Editing a minibinder against a ribosomal protein acetyltransferase

The target was [Ribosomal protein bS18]-alanine N-acetyltransferase from Bacillota.

Target sequence: MPVVIEPMRVRDLDAVLAIERVSFPTPWSRYAYLSELLENDRAHYVVARTADGKVAGYLGLWMIVDEGHITTIAVHPAYRGRGVGRQLLAAAERIVQAQGGVRLTLEVRVSNYAAYSLYQKFGYVNVGIRPGYYRDNNEDAIIMWKELYQDSR

Starting binder: MTRAERRQANADWVNDLFDMIAARLLEEYERLPRKTERALARYRRKLDELERWREEYLARVRRGGLPEAP

In silico complex, binder last:
């Protein structure tokens, strides 16, 4: 489905937090999002907005040296399976490339087959396992990365 | 699960991430066909930048500003 990817704003946080609470066992707080939006110049947070103005999903990343590290990504349950996640990942790639980055990285639960499959289809590769990474249930994370093409002309 | 334990878990998360990036920077440098002075200086600049960011993110953890890993 078509969405507009745009910078996350404080006015989006009610919708973002609603998605957060149904998407993750350890959801981020409003304070954590405010800190990232207002105090972290190296962070990039975006929302996917529908034509009628609803937040369908969001993504955040940190630019660290020449890598973009995706800190969070979620799609509202009503909009899943409609290409919103793919559009968010494409936006992350554009942001990192615009900042001169050469790689995107992320973590995913070993049990999250749907997300892992999406990342593989989008060109991420499994580069390792982080044992006990998720503290809520001591679940391992798969570390994935994607090398990015740079237009050097 | 105390506030101190949560902050330590967040600090561990930050350090693990930055250690992985440091390992990649070293690997990139070690794979160079020639380890010129220019290549070494570039590697050192990237590592210095990484360590400055690590300290900044750890300071944010101490303030309670960074989120827990999702």
């Amino acid at each position: 489905m078509p969405v507009v990817i745009e910078p996350m704003r404080v006015r989006d946080l009610d919708a973002v937090l609603a998605i957060e609470r149904v998407s993750f066992p350890t959801p981020w707080s409003r304070y954590a999002y405010l800190s990232e939006l207002l105090e972290n110049d190296r962070a990039h947070y975006v929302v996917a907005r529908t034509a009628d103005g609803k937040v369908a999903g969001y993504l955040g990343l940190w630019m660290i040296v020449d890598e973009g590290h995706i800190t969070t990504i979620a799609v509202h349950p009503a909009y899943r399976g409609r290409g919103v996640g793919r559009q968010l990942l494409a936006a992350a790639e554009r942001i990192v490339q615009a900042q001169g980055g050469v790689r995107l990285t992320l973590e995913v639960r070993v049990s999250n087959y749907a997300a892992y499959s999406l990342y593989q289809k989008f060109g991420y590769v499994n580069v390792g396992i982080r044992p006990g990474y998720y503290r809520d249930n001591n679940e391992d994370a798969i570390i994935m990365w994607k090398e990015l093409y740079q237009d050097s002309r | 699960m105390t506030r101190a334990e949560r902050r330590q878990a967040n600090a561990d998360w930050v350090n693990d991430l930055f250690d992985m990036i440091a390992a990649r920077l070293l690997e990139e440098y070690e794979r160079l066909p020639r380890k010129t002075e220019r290549a070494l200086a570039r590697y050192r600049r990237k590592l210095d930048e990484l360590e400055r960011w690590r300290e900044e993110y750890l300071a944010r953890v101490r303030r309670g500003g960074l989120p827990e890993a999702p």

All structures and binding effects described here were computed, not measured.

Trial 1. The binder edits M20Q, L66K and E68R were together predicted to be harmless, with no clear gain. In a shifted pose, Gln20 hydrogen-bonded to target Arg130, Lys66 left target Trp62 for Trp28 and Ala32, and Arg68 formed a salt bridge with target Glu107. Lost bonds to target Arg135 and Tyr133 may have offset these additions. The starting design remained the running best.

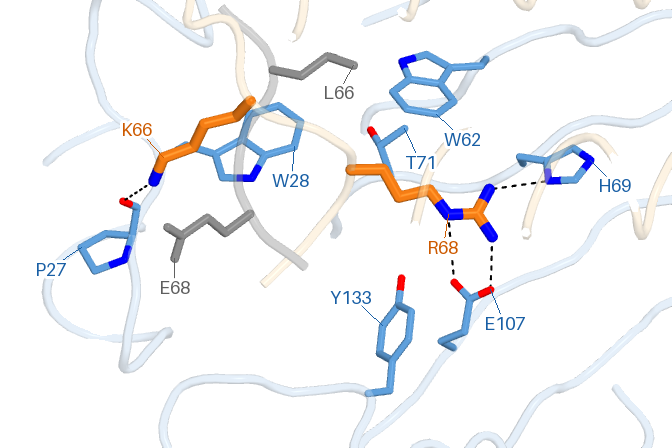
E68R and L66K near target Trp28, Trp62 and Glu107, with the old binder overlaid on the new pose (old side chains gray, new orange, target blue). Each close-up shows one of several predicted models, with close polar atoms joined by dashes; some don't hold up in repeat predictions, and the text doesn't count them.

Trial 2. P67N was predicted to be harmful. Pro67 had rested against target Trp28 and Ala32, whereas the variant could not be placed reliably. Proline's rigid, nonpolar ring may both steady the binder's tail and suit that patch.

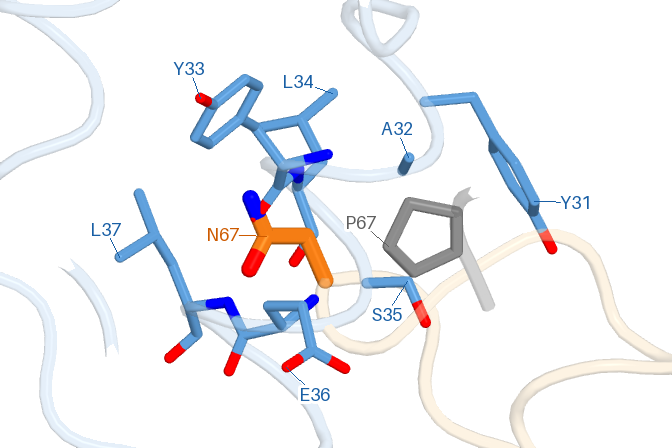
P67N overlaid on the earlier pose, near target Ala32 and Glu36.

Trial 3. With P67H and P70D, predicted affinity decreased. The prolines had contacted target Trp28, Ala32 and Phe24. Polar replacements plausibly suit these surfaces less well, although no dependable pose showed their contacts.

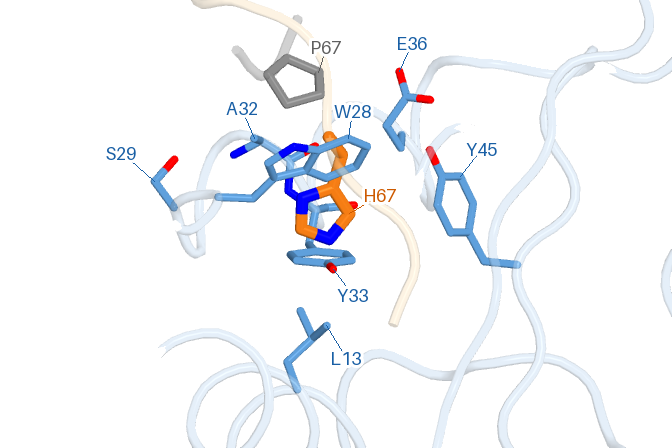
P67H overlaid on the earlier pose, near target Trp28 and Ala32.

Trial 4. The pair I21L and P70L was expected to reduce affinity. Ile21 had packed against target Ile64, and Pro70 against target Phe24. Both replacements were nonpolar, suggesting that shape or flexibility mattered, but their placement was uncertain.

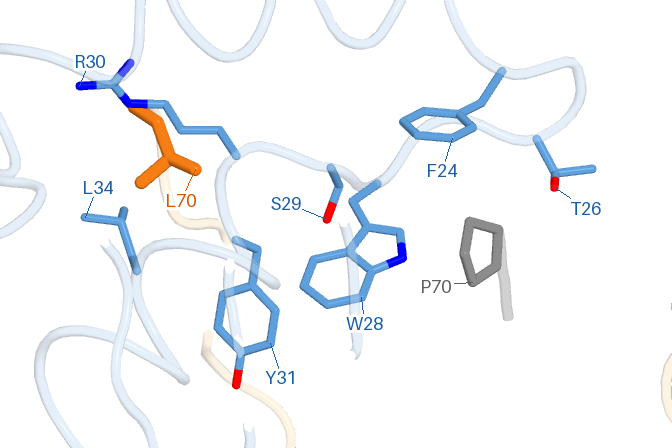
P70L overlaid on the earlier pose, near target Phe24 and Trp28.

Trial 5. K46R with A69R left predicted affinity about unchanged. Arg46 preserved the salt bridge to target Asp66 but lost lysine's packing against target Val65, while position 69 moved from target Tyr133 to Phe24. Neither edit was kept.

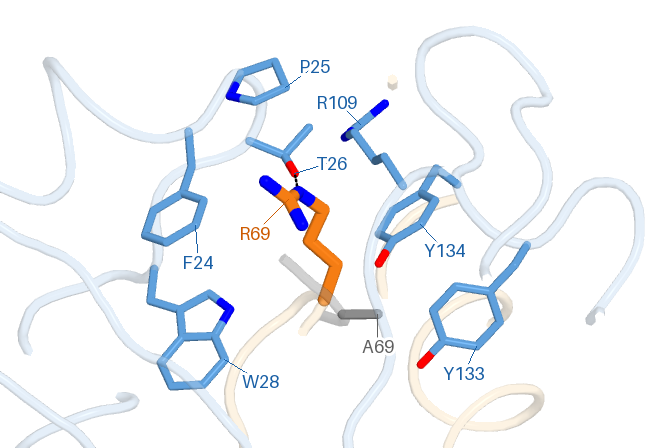
A69R near target Phe24 and Tyr133.

Trial 6. L32A, E37A and D48A were together predicted to be helpful, giving a new running best. None of these positions touched the target steadily before or after, and binder Arg63 lost its salt bridge to target Glu39, so contacts did not explain the gain. Alanine's preference for helices may have stabilized the binder's second helix.

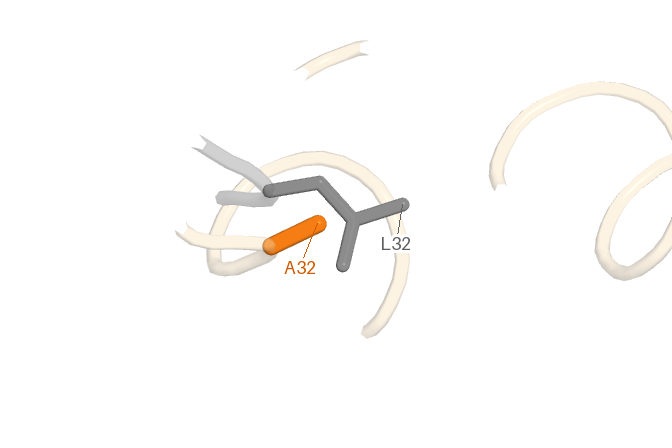
L32A, with no target residue close enough to draw.

Trial 7. The variant with D12Q and L17R was predicted to bind worse than the running best. Asp12 had paired with target Arg135, and Leu17 had nestled against target Trp62, Ile64 and His69. Neither replacement held a steady contact, so the lost salt bridge, the lost hydrophobic packing or both could be responsible.

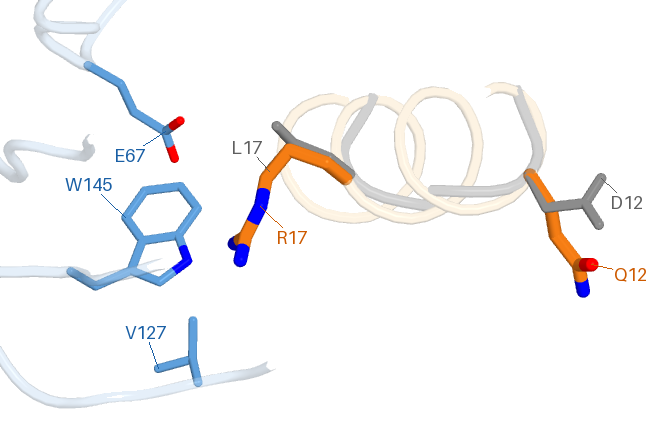
L17R and D12Q with target Glu67, Val127 and Trp145, the old binder overlaid on the new pose.

Trial 8. M20I and R31V decreased predicted affinity. Met20 had lain against target Arg130 and Ile143, whereas the shorter, branched isoleucine only grazed target Ile143 and Trp145. Position 31 made no steady contact either way, though valine's poor helix propensity could have contributed.

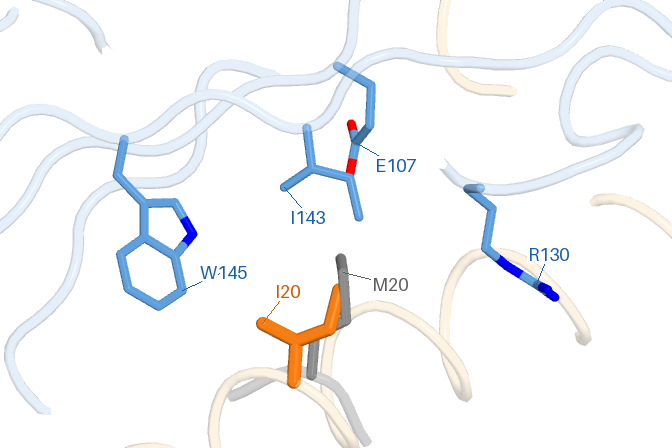
M20I near target Arg130, Ile143 and Trp145.

Trial 9. M20R was expected to enhance affinity and joined the running best. Arg20 kept methionine's packing against target Arg130 despite their like charges, but lost target Ile143. Binder Ile21 replaced Leu17 against target His69, and binder Arg63 gained a backbone hydrogen bond to target Tyr31. With other packing lost, these mixed changes offered no clear explanation.

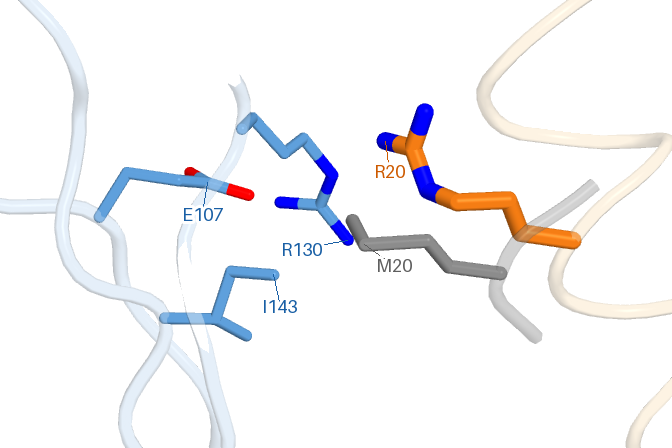
M20R near target Glu107, Arg130 and Ile143.

Trial 10. With D19E and the reversion R20M, predicted affinity increased, and both edits were carried forward. The like-charge pairing with target Arg130 disappeared, Met20 brushed target Glu107 and Ile143, and binder Ala9 and Asp12 engaged target Arg135. Only D19E separated this design from that of trial 6, so glutamate apparently helped, presumably indirectly, since position 19 had no steady contact in either form.

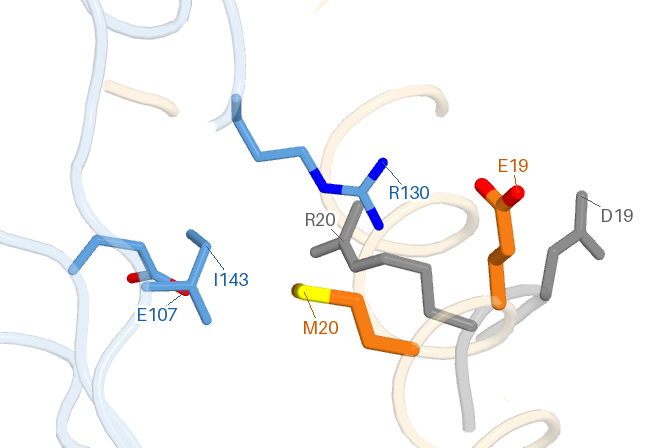
R20M and D19E with target Glu107, Arg130 and Ile143.

Trial 11. Combining R7A, E28R and Y57Q was predicted to be harmful. Position 7 made no steady contact. Glu28 had paired with target Arg103 beside the like-charged target Asp66, and Arg28 simply swapped attraction and repulsion. Gln57 lost tyrosine's hydrogen bond to target Asn40 and its packing against target Arg42 and Trp62, a plausible cost.

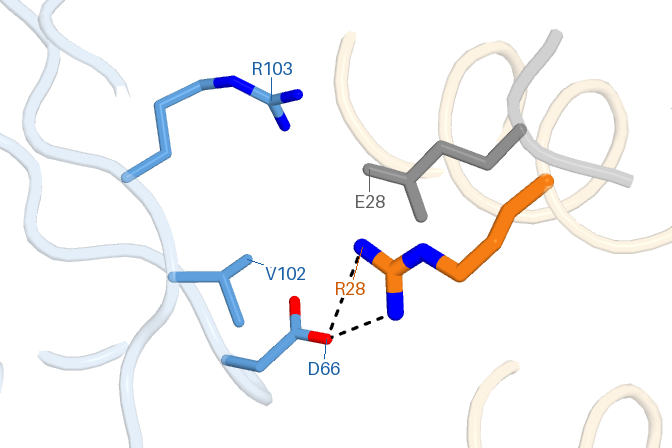
E28R near target Asp66 and Arg103.

Trial 12. A9E, M20Q and L50P sharply decreased predicted affinity, leaving no trustworthy pose. Ala9 had touched target Arg135, and Leu50 target Val65. Proline lacks the backbone hydrogen that helices use for bonding and may have disrupted the second helix, though its effect was not isolated.

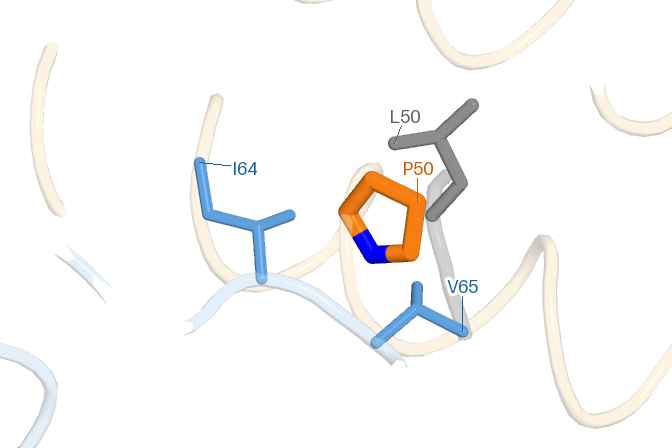
L50P near target Ile64 and Val65.

Trial 13. With E56V, L66K and P70Y, the design was predicted to bind far worse. Val56 exchanged a salt bridge with target Arg42 for packing against target Trp62. Lys66 left that tryptophan and paired with target Glu20, while Tyr70 abandoned target Tyr133, Tyr134 and Arg135 for Ser23, Phe24 and Arg80. The shifted pose's new contacts apparently could not replace the old ones.

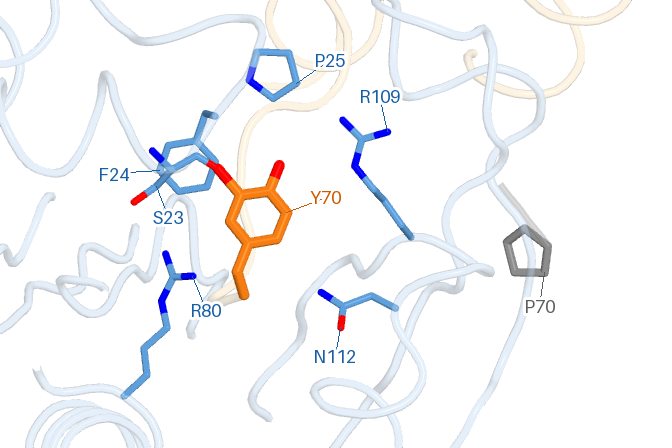
P70Y near target Ser23, Phe24 and Arg80, the old binder overlaid on the new pose.

Trial 14. W13F plus P67W was expected to reduce affinity greatly. Phe13 still packed against target Trp62 but lacked the ring nitrogen to hydrogen-bond with target Tyr133. Trp67 kept target Trp28 and traded target Glu36 for Ala32 and Trp62. Losing the hydrogen bond or proline's rigidity may have outweighed the added packing.

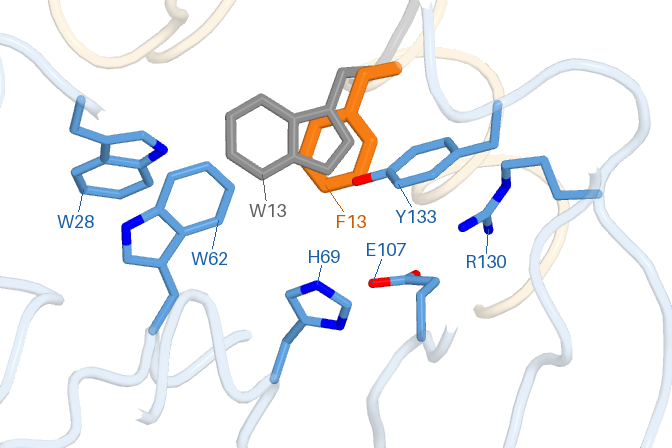
W13F near target Trp62, His69 and Tyr133.

Trial 15. L25R, E28W and W53M were together predicted to be very harmful. Leu25 had skimmed target Asp66, Glu28 had paired with target Arg103, and Trp53 had covered target Arg42 and Ile64. Without a reliable new pose, the cause remained unresolved.

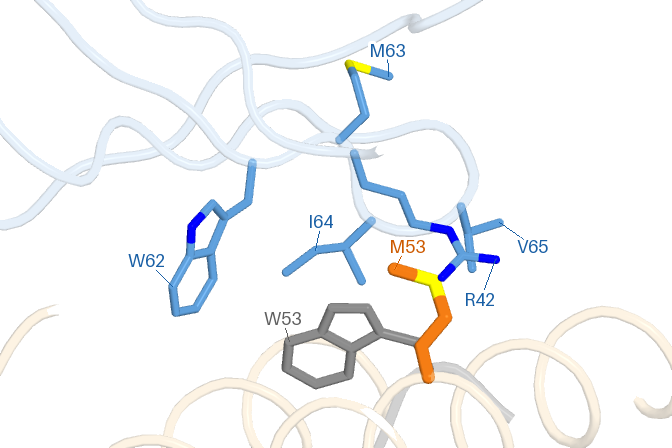
W53M near target Arg42 and Ile64.

Trial 16. After M20E and E56W, predicted affinity decreased. Glu20 gained a salt bridge to target Arg130, while Trp56 gave up one with target Arg42 to lie against target Glu39 and Asn40. Binder Ala9 and Asp12 lost target Arg135, and binder Leu17 lost target Trp62, so an attractive new pairing may have cost more elsewhere.

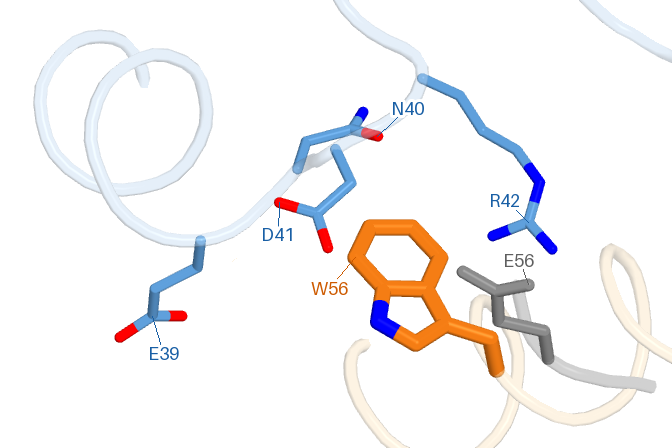
E56W near target Glu39, Asn40 and Arg42.

Trial 17. Y57E alone was expected to reduce affinity severely. The pose shifted, and glutamate only grazed target Asn40, losing tyrosine's hydrogen bond there and its packing against target Arg42 and Trp62. Together with trial 11, this suggested that the site needs the ring's reach and surface, which a smaller polar side chain cannot supply.

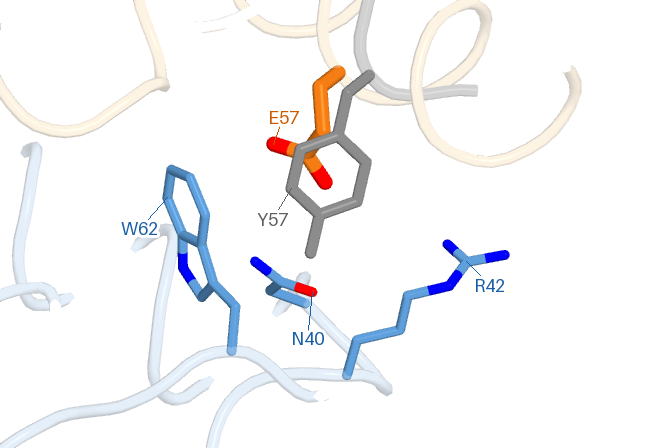
Y57E near target Asn40, Arg42 and Trp62.

Trial 18. The variant carrying M20E, R60G and L66E was predicted to bind much worse. Glu20 again paired with target Arg130, but the pose moved. Gly60 lost arginine's hydrogen bond to the backbone of target Glu39, and Glu66 gave up leucine's packing against target Trp62. Glycine may also have loosened the helix.

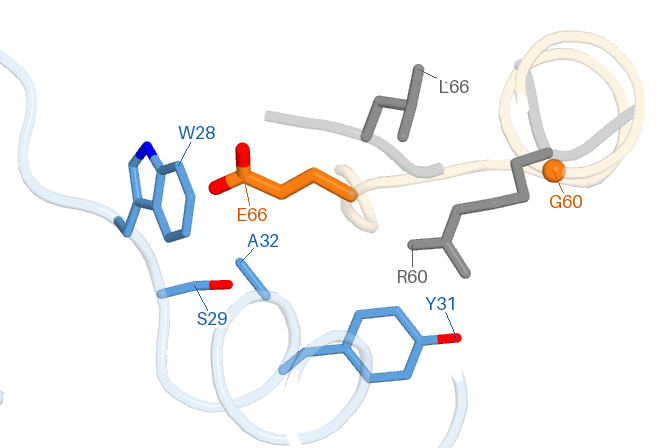
L66E and R60G with target Trp28 and Tyr31, the old binder overlaid on the new pose.

The overall best came from trial 10. It carried D19E, L32A, E37A and D48A, had a confidently modelled interface, and was predicted to bind far better than the start.

Final binder: MTRAERRQANADWVNDLFEMIAARLLEEYERAPRKTARALARYRRKLAELERWREEYLARVRRGGLPEAP

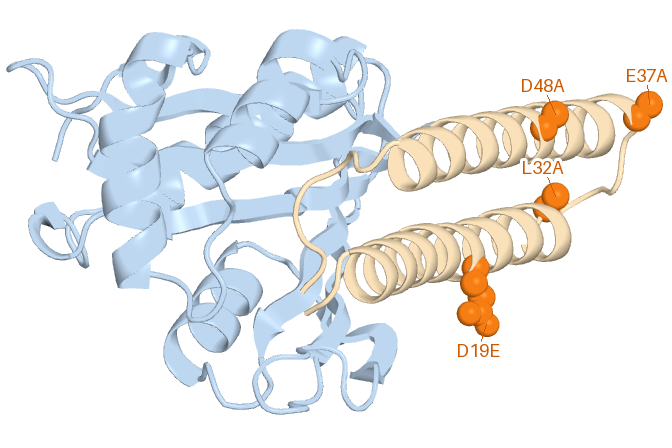
The final complex, with the target pale blue, the binder pale orange and side chains that differ from the start as orange spheres.

The predictions favored a nonpolar core over target Trp62, Ile64 and Val65, made from aromatic binder residues Trp13, Trp53 and Tyr57 and aliphatic Leu17, Ile21, Leu50 and Leu66. Trp13 and Tyr57 also supplied hydrogen bonds to target Tyr133 and Asn40. Around this core, the favored design paired binder Asp12, Glu28 and Glu56 with target Arg135, Arg103 and Arg42, respectively, binder Lys46 with target Asp66, and binder Arg60 with the backbone of target Glu39. In the binder's tail, prolines at 67 and 70 lay against target aromatic rings. Single edits supported Tyr57 and Pro67 most directly, while the other assignments rested on combined edits and modelled contacts.

The predictions disfavored charges in place of core residues and replacement of the tail prolines, as well as combinations putting proline or glycine into the second helix. A new salt bridge did not guarantee a gain. What they favored was preserving the existing interface while adjusting positions outside it, where all the lasting edits lay.